A nanobody against a Bacteroidota DUF4440 domain-containing protein

The surface covered by this nanobody combined a helical face, parts of neighboring strands and adjoining loops of a DUF4440 domain-containing protein from Bacteroidota. It mixed nonpolar side chains with polar and charged ones. None of these nanobodies was made or assayed, and every structure and binding effect described here was computed.

Target sequence: MRKIIWQLVLIATLTTGSISCLSAQENNLKDVESEIIEVSEKEINAFKNGDCETLDGFIDENATLYLNGRKAPNKNILIGFCNQIERPFEKPSFVGMEYLPISDSSAYVIRTMEFSKNEKVYKKEIVTKIWFKGSSGWKIVHLHSTITKL

Starting nanobody: QVQLVESGGGLVQAGGSLKVSCAASGRTIINYAMAWFRQAPGKEREFVSGISVLGGTKYADSVKGRFTISRDNTKNTVSLQMDSLKPEDTAVYYCAAELNLYLVGTEPEDFKYWGQGTQVTVSS

Predicted starting complex, target first:
């Protein structure tokens, strides 16, 4: 998806003003990346702190959610989990974040977490969230999460 | 906090059927993976069956095709229908719960909440 966006920009750079158009597109994607980092951190912190009303506000009413290959009926499964999980919960031994702008109003975020016992990774979680920016701000429209025990 | 109470145990003839149920209170089980374990005298507690939040089921090889796990989130219960019972199914049956959206574990250490157990005895 990122390469498709850059290919479209590249095609558009054959006109006069090409350098300015390309620079504006790159700045717009940097702005989107900064925005998605900010909202992603707020969403993660809302979950961590038990602010499940704020978390709910980041999830689109019609969001599609998949957990280990099974479709959840709606976002209420995640909000219920947020309200019930005991805190502080297990801290990951590794966290990797990938923030991937697609357009001025869309991006996806991949979070990889590893959990260790006795210096050995025993569990890994990979979460992909697709974000769209609408009139009321950025919202998650799709979430796919996979947990694997190693 | 989740409290689990098993019921429905008893004495049954080999080849018979029995249904055990687990009533949860304190919280809804909608976000909990649920499982049945059993422990025969002198043996370690062993996995029997489990059901995930989204309805995926697991069975120990020794009970596949004979036992059926189900959950009723509106009644806040999980049940185990046990058919074609054998004397080797004699054990105390325990209900277990863990807040886990993804998987149902098969080890006792995977579960935080436990019931007190219900005795199932299968006579020859």

Numbering runs sequentially along each chain, without an antibody scheme. At the start, the nanobody's CDR1 loop met the target helix around Ile77, Gly80 and Gln84, while CDR2 covered Leu67, Arg70, Ala72 and Ile77. CDR3 stretched from the target's Phe81 to Ile147 and formed salt bridges with Glu86 and Lys149. Each mutant carried one nanobody swap and was compared with the baseline, the best design up to that point.

1. N31L, in CDR1, was predicted to stabilize the complex. Asn31 had hydrogen-bonded to the target's Gln84 and the backbone of Ile77. Leucine gave up those bonds and lay against Ile77, Gly80 and Gln84, while the nanobody's Leu101 also reached Ile77. Glycine leaves room on a helix face, and covering that spot with a nonpolar group probably outweighed the lost bonds. This mutant became the baseline.

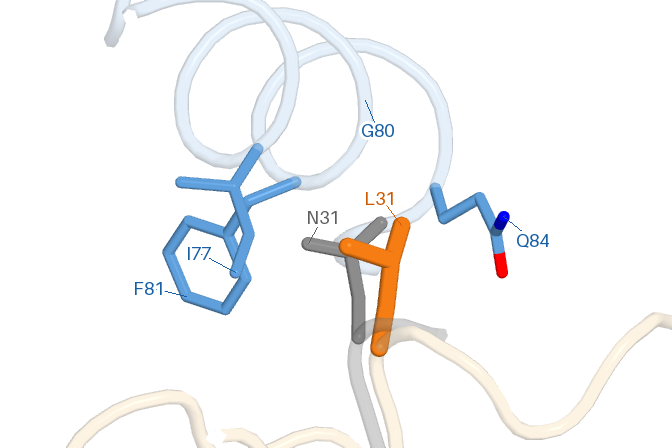
N31L, with the old side chain in gray, the new one in orange and the target's Ile77, Gly80, Phe81 and Gln84 in blue. The close-ups each come from a single predicted structure, whose polar contacts are dashed; the discussion ignores those that don't recur across predictions.

2. The CDR2 swap G56A was predicted to stabilize the complex further. Gly56 had only grazed the target's Arg70, whereas alanine rested against it. Arginine has a nonpolar stem that a methyl group can cover, which may explain the gain. Ala56 joined Leu31 in the baseline.

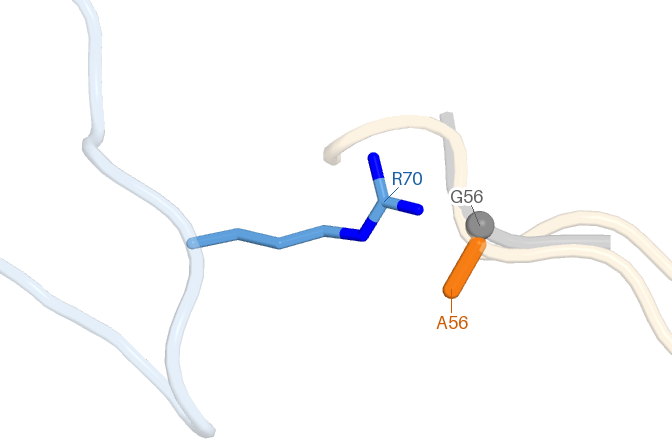
G56A beside the target's Arg70.

3. With R27Y in CDR1, the prediction was a destabilized complex. Arg27 had both leaned on and hydrogen-bonded to the target's Gln84, but tyrosine found no lasting contact. A rigid ring apparently could not follow the path of the long, flexible arginine. The baseline kept Arg27.

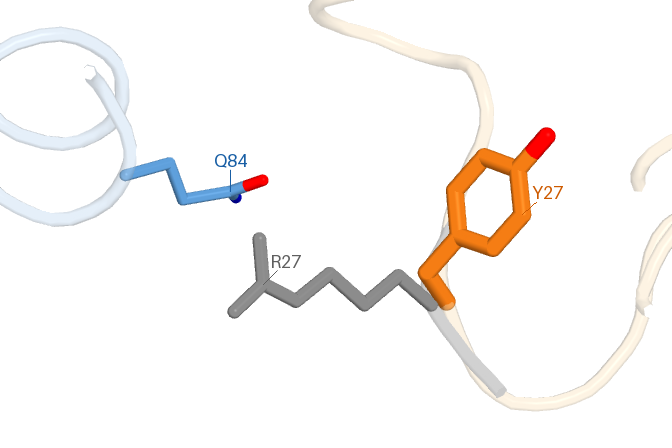
R27Y near the target's Gln84.

4. G55E, in CDR2, left predicted stability essentially unchanged. Glycine and glutamate each only brushed the target's Arg70. Opposite charges might have paired here, but no salt bridge appeared, and the swap was not kept.

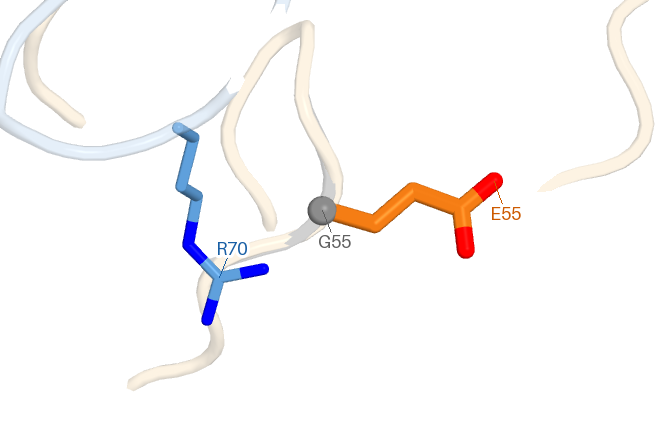
G55E and the target's Arg70.

5. L54N, also in CDR2, was predicted to destabilize the complex severely. Leu54 had nestled among the target's Leu67, Arg70 and Ala72, with its backbone hydrogen-bonded to Arg70. The mutant could not be placed reliably on the target, so its contacts were unknown. Asparagine is close to leucine in size but polar, suggesting that this patch needed a nonpolar partner. Leu54 stayed.

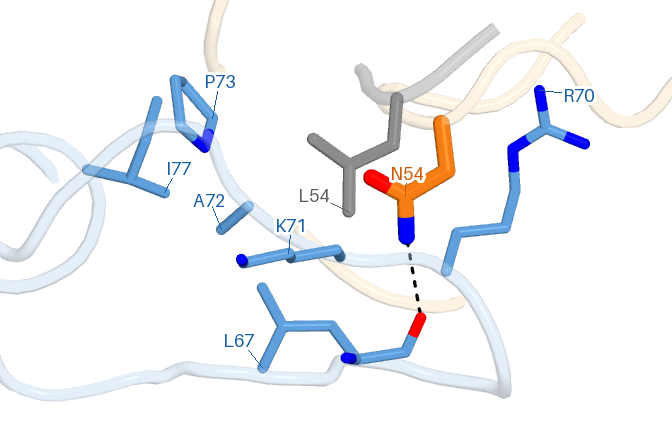
L54N amid the target's Leu67, Arg70, Lys71, Ala72, Pro73 and Ile77.

6. Y32R, in CDR1, was predicted to destabilize the complex and was dropped. Both tyrosine and arginine hydrogen-bonded to the target's Gln84, so the contacts did not explain the loss. The aromatic ring may have supplied a shape or rigidity that arginine lacked.

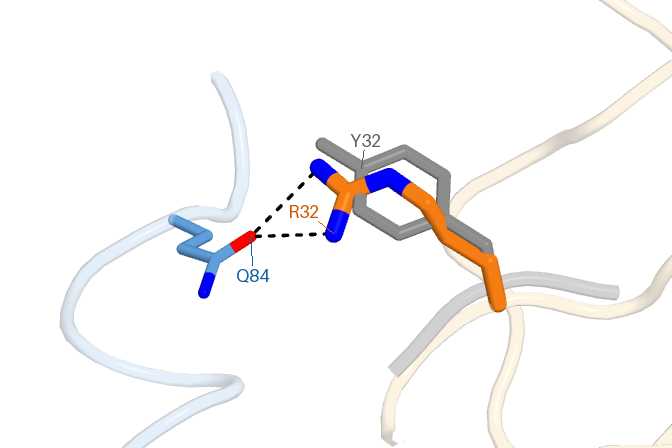
Y32R next to the target's Gln84.

7. A destabilized complex was predicted for V53I in CDR2. Valine had sat against the target's Ile77, while the larger isoleucine hardly reached it, perhaps because the extra carbon forced a different fit. A hydrogen bond gained between the nanobody's Tyr102 and the target's Glu125 did not make up the difference. Val53 remained.

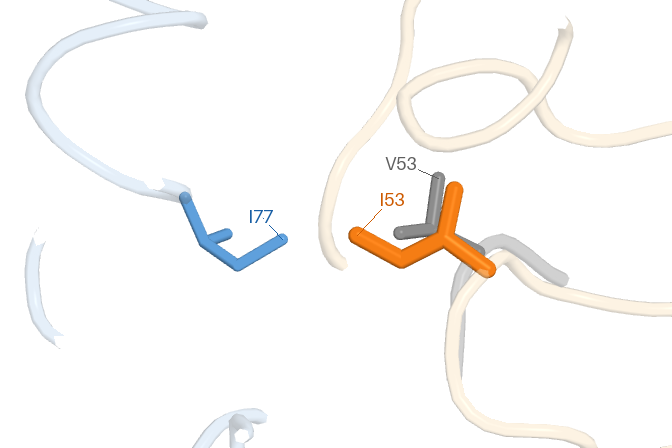
V53I facing the target's Ile77.

8. Y102H, in CDR3, was predicted to stabilize the complex greatly. In the baseline, Tyr102 had contacted the target's Leu67, Asn68, Ser145 and Ile147, though without the hydrogen bonds seen in the starting model. Histidine kept those neighbors and hydrogen-bonded to Ser145. Its smaller ring, with polar nitrogens built in, probably suited this partly polar site better. The baseline now carried Leu31, Ala56 and His102.

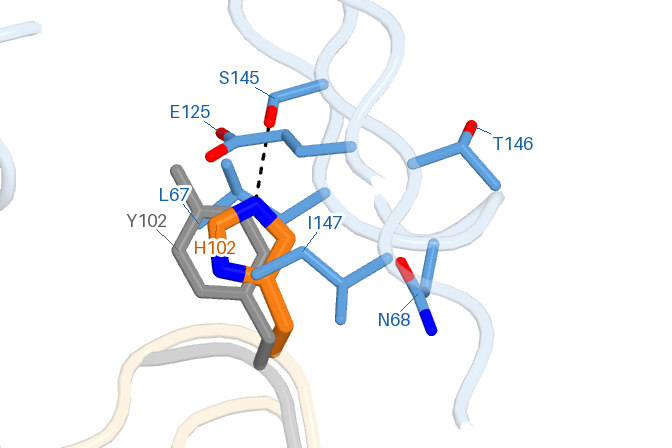
Y102H among the target's Leu67, Asn68, Glu125, Ser145, Thr146 and Ile147.

9. L31Y was predicted to destabilize the complex. Like leucine, tyrosine touched the target's Ile77, Gly80 and Gln84, but the nanobody's Leu101 lost contact with Ile77. The broad ring may have disturbed the fit of CDR1 and CDR3 around the helix. Leucine was retained.

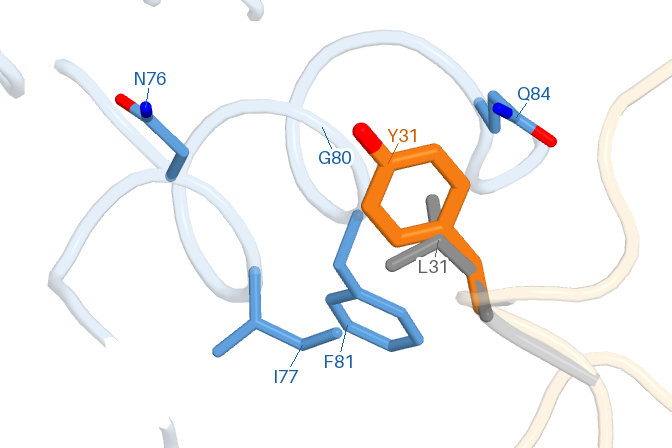
L31Y along the target's Asn76, Ile77, Gly80, Phe81 and Gln84.

10. V53I, now on the His102 baseline, was predicted to be roughly neutral. Isoleucine traded valine's firm contact with the target's Ile77 for glancing ones with Leu67 and Ile77. The same swap had been unfavorable alongside Tyr102, so its cost may have depended on context. It helped in neither setting and was not adopted.

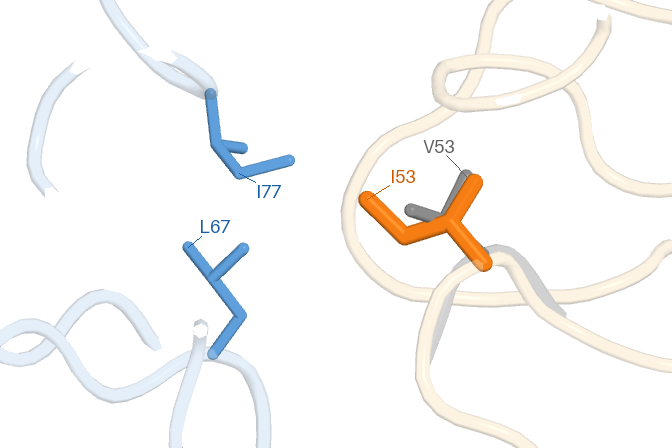
V53I with the target's Leu67 and Ile77.

11. For L31H, the models predicted a destabilized complex. Histidine touched the target's Ile77, Gly80 and Phe81 and hydrogen-bonded to Gln84 and the Ile77 backbone, as the original asparagine had. However, the nanobody's Leu101 came away from Ile77. Polar groups must shed water to form such bonds, which may be why they did not match leucine's nonpolar fit. The baseline stood.

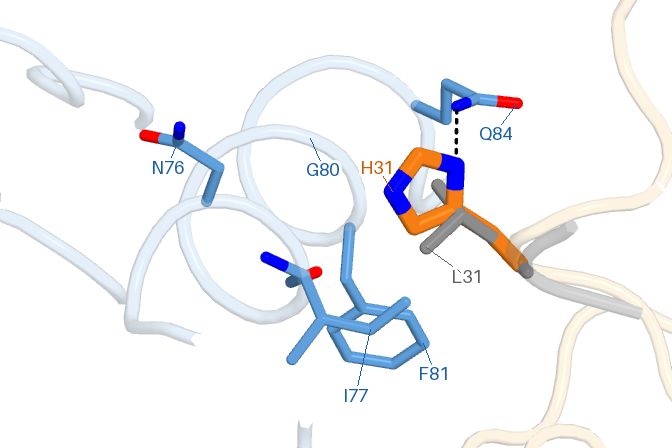
L31H beside the target's Asn76, Ile77, Gly80, Phe81 and Gln84.

12. Y32S was predicted to destabilize the complex sharply and was discarded. Serine lost tyrosine's hydrogen bond to the target's Gln84 and made no persistent contact. Elsewhere, the nanobody's Leu31 left Ile77, Leu54 lost its backbone bond to Arg70, and Leu103 left Lys149. New contacts from the nanobody's Val104 to Ile147 and Tyr113 to Glu86 did not compensate. Changes across all three loops suggested that Tyr32 helped seat the whole binding surface.

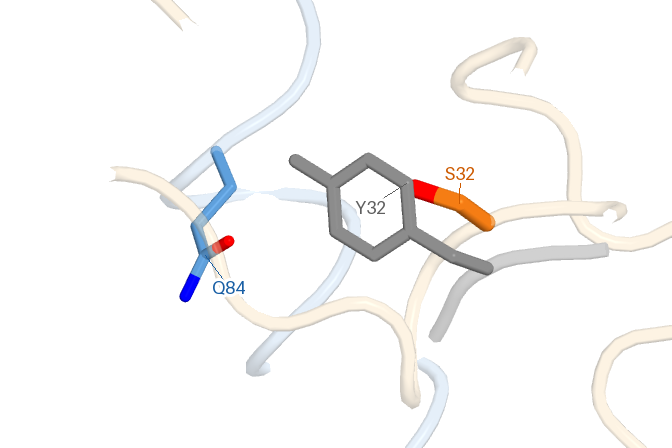
Y32S and the target's Gln84.

13. L103S, in CDR3, made little difference to predicted stability. Leucine had lain against the target's Ile147 and Lys149, whereas serine just skimmed Asn68. Those leucine contacts therefore seemed to contribute little overall. With no gain, the baseline kept Leu103.

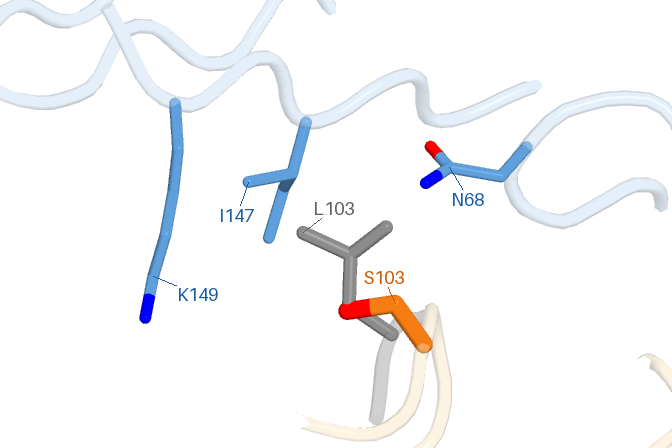
L103S near the target's Asn68, Ile147 and Lys149.

14. The CDR3 swap L101I was predicted neither to stabilize nor to destabilize the complex appreciably. Both isomers contacted the target's Leu67, Ile77 and Phe81, and the nanobody's Leu103 picked up a contact with Asn68. This nonpolar patch appeared to accept either branching pattern. Leu101 was left in place.

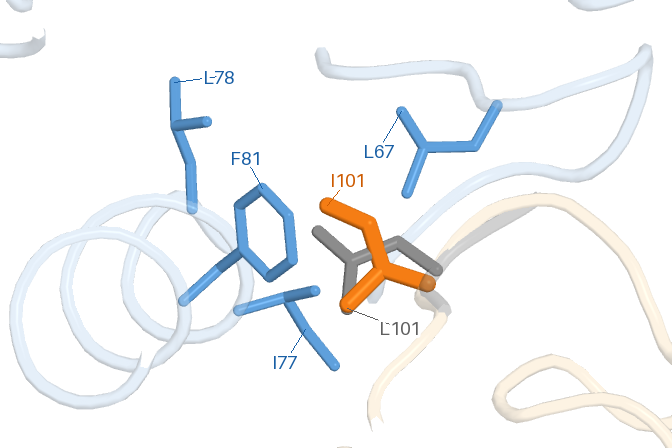
L101I against the target's Leu67, Ile77, Leu78 and Phe81.

15. L31A was predicted to destabilize the complex and was set aside. Alanine touched only the target's Phe81, in place of leucine's Ile77, Gly80 and Gln84. CDR1 seemed to resettle: its Thr28 backbone bonded to Gln84 and its Ile30 met Asn76 and Ile77, while Tyr32 lost its bond to Gln84. A methyl group was probably too small to fill leucine's place.

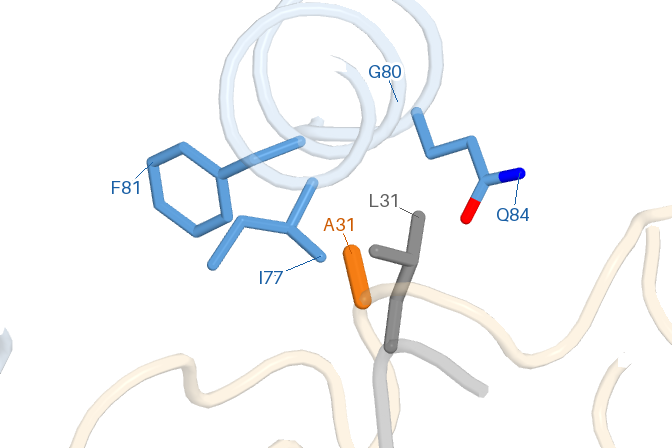
L31A by the target's Ile77, Gly80, Phe81 and Gln84.

16. The prediction for L31F was also a destabilized complex. Phenylalanine met the same target residues as leucine, Ile77, Gly80 and Gln84, so the contacts offered no explanation. Together with tyrosine and histidine, it suggested that flat rings fitted this site less well. Leu31 stayed.

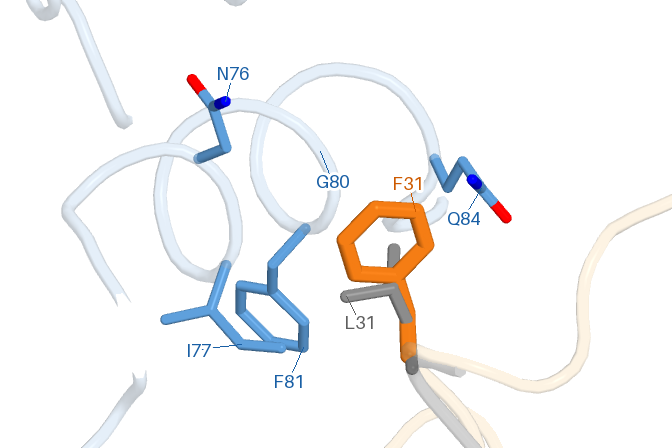
L31F over the target's Asn76, Ile77, Gly80, Phe81 and Gln84.

17. L99D, in CDR3, was predicted to destabilize the complex heavily. Leucine had covered the target's Phe81, Gln84 and Ile85, but aspartate kept only Ile85 and added a hydrogen bond to the Glu86 backbone. The nanobody's Arg27, Leu31 and Tyr32 rearranged their contacts with Gln84, and its Leu103 lost Lys149. Placing a negative charge on a largely nonpolar patch, near an acidic residue, was the likely cost. The swap was not carried forward.

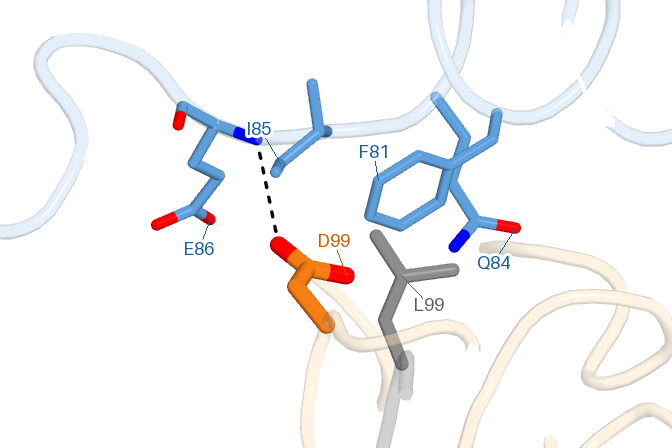
L99D among the target's Phe81, Gln84, Ile85 and Glu86.

18. L31V was predicted to destabilize the complex. Valine kept leucine's contacts with the target's Ile77, Gly80 and Gln84 and added Phe81, but the nanobody's Leu54 lost its backbone hydrogen bond to Arg70. The shorter side chain may have shifted how the nanobody sat, despite touching more neighbors. The baseline was unchanged.

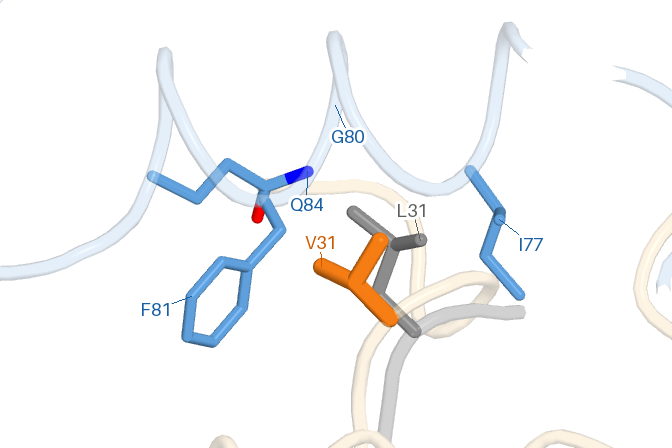
L31V with the target's Ile77, Gly80, Phe81 and Gln84.

The best design overall was N31L/G56A/Y102H. It was predicted to form a much more stable complex than the starting nanobody, and its interface was modelled with confidence.

Final nanobody: QVQLVESGGGLVQAGGSLKVSCAASGRTIILYAMAWFRQAPGKEREFVSGISVLGATKYADSVKGRFTISRDNTKNTVSLQMDSLKPEDTAVYYCAAELNLHLVGTEPEDFKYWGQGTQVTVSS

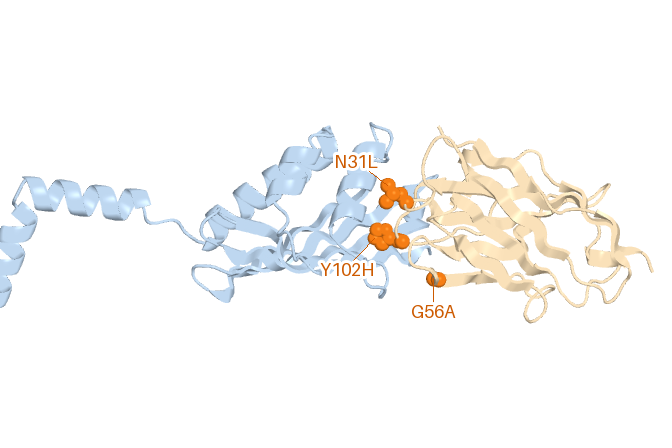
The whole final complex, with the target in pale blue, the nanobody in pale orange and the side chains changed by N31L/G56A/Y102H as orange spheres.

For this target, the predictions favored nonpolar side chains of well-matched size over Leu67, Ala72, Ile77, Phe81 and Ile85. On the nanobody, that meant leucine at 31, 54 and 99, valine at 53, and leucine or isoleucine at 101, with alanine at 56 against the target's Arg70. At the more polar sites, they favored histidine at 102, bonded to the target's Ser145, and Arg27 and Tyr32, both bonded to its Gln84. The nanobody's Asp110 and Lys112 retained salt bridges to Lys149 and Glu86, although their worth was not probed. Positions 55 and 103 tolerated the swaps tried. The predictions weighed most heavily against polar or charged replacements for Leu54 and Leu99 and against shrinking Tyr32. They also disfavored tyrosine at 27, arginine at 32, and rings or smaller side chains at 31.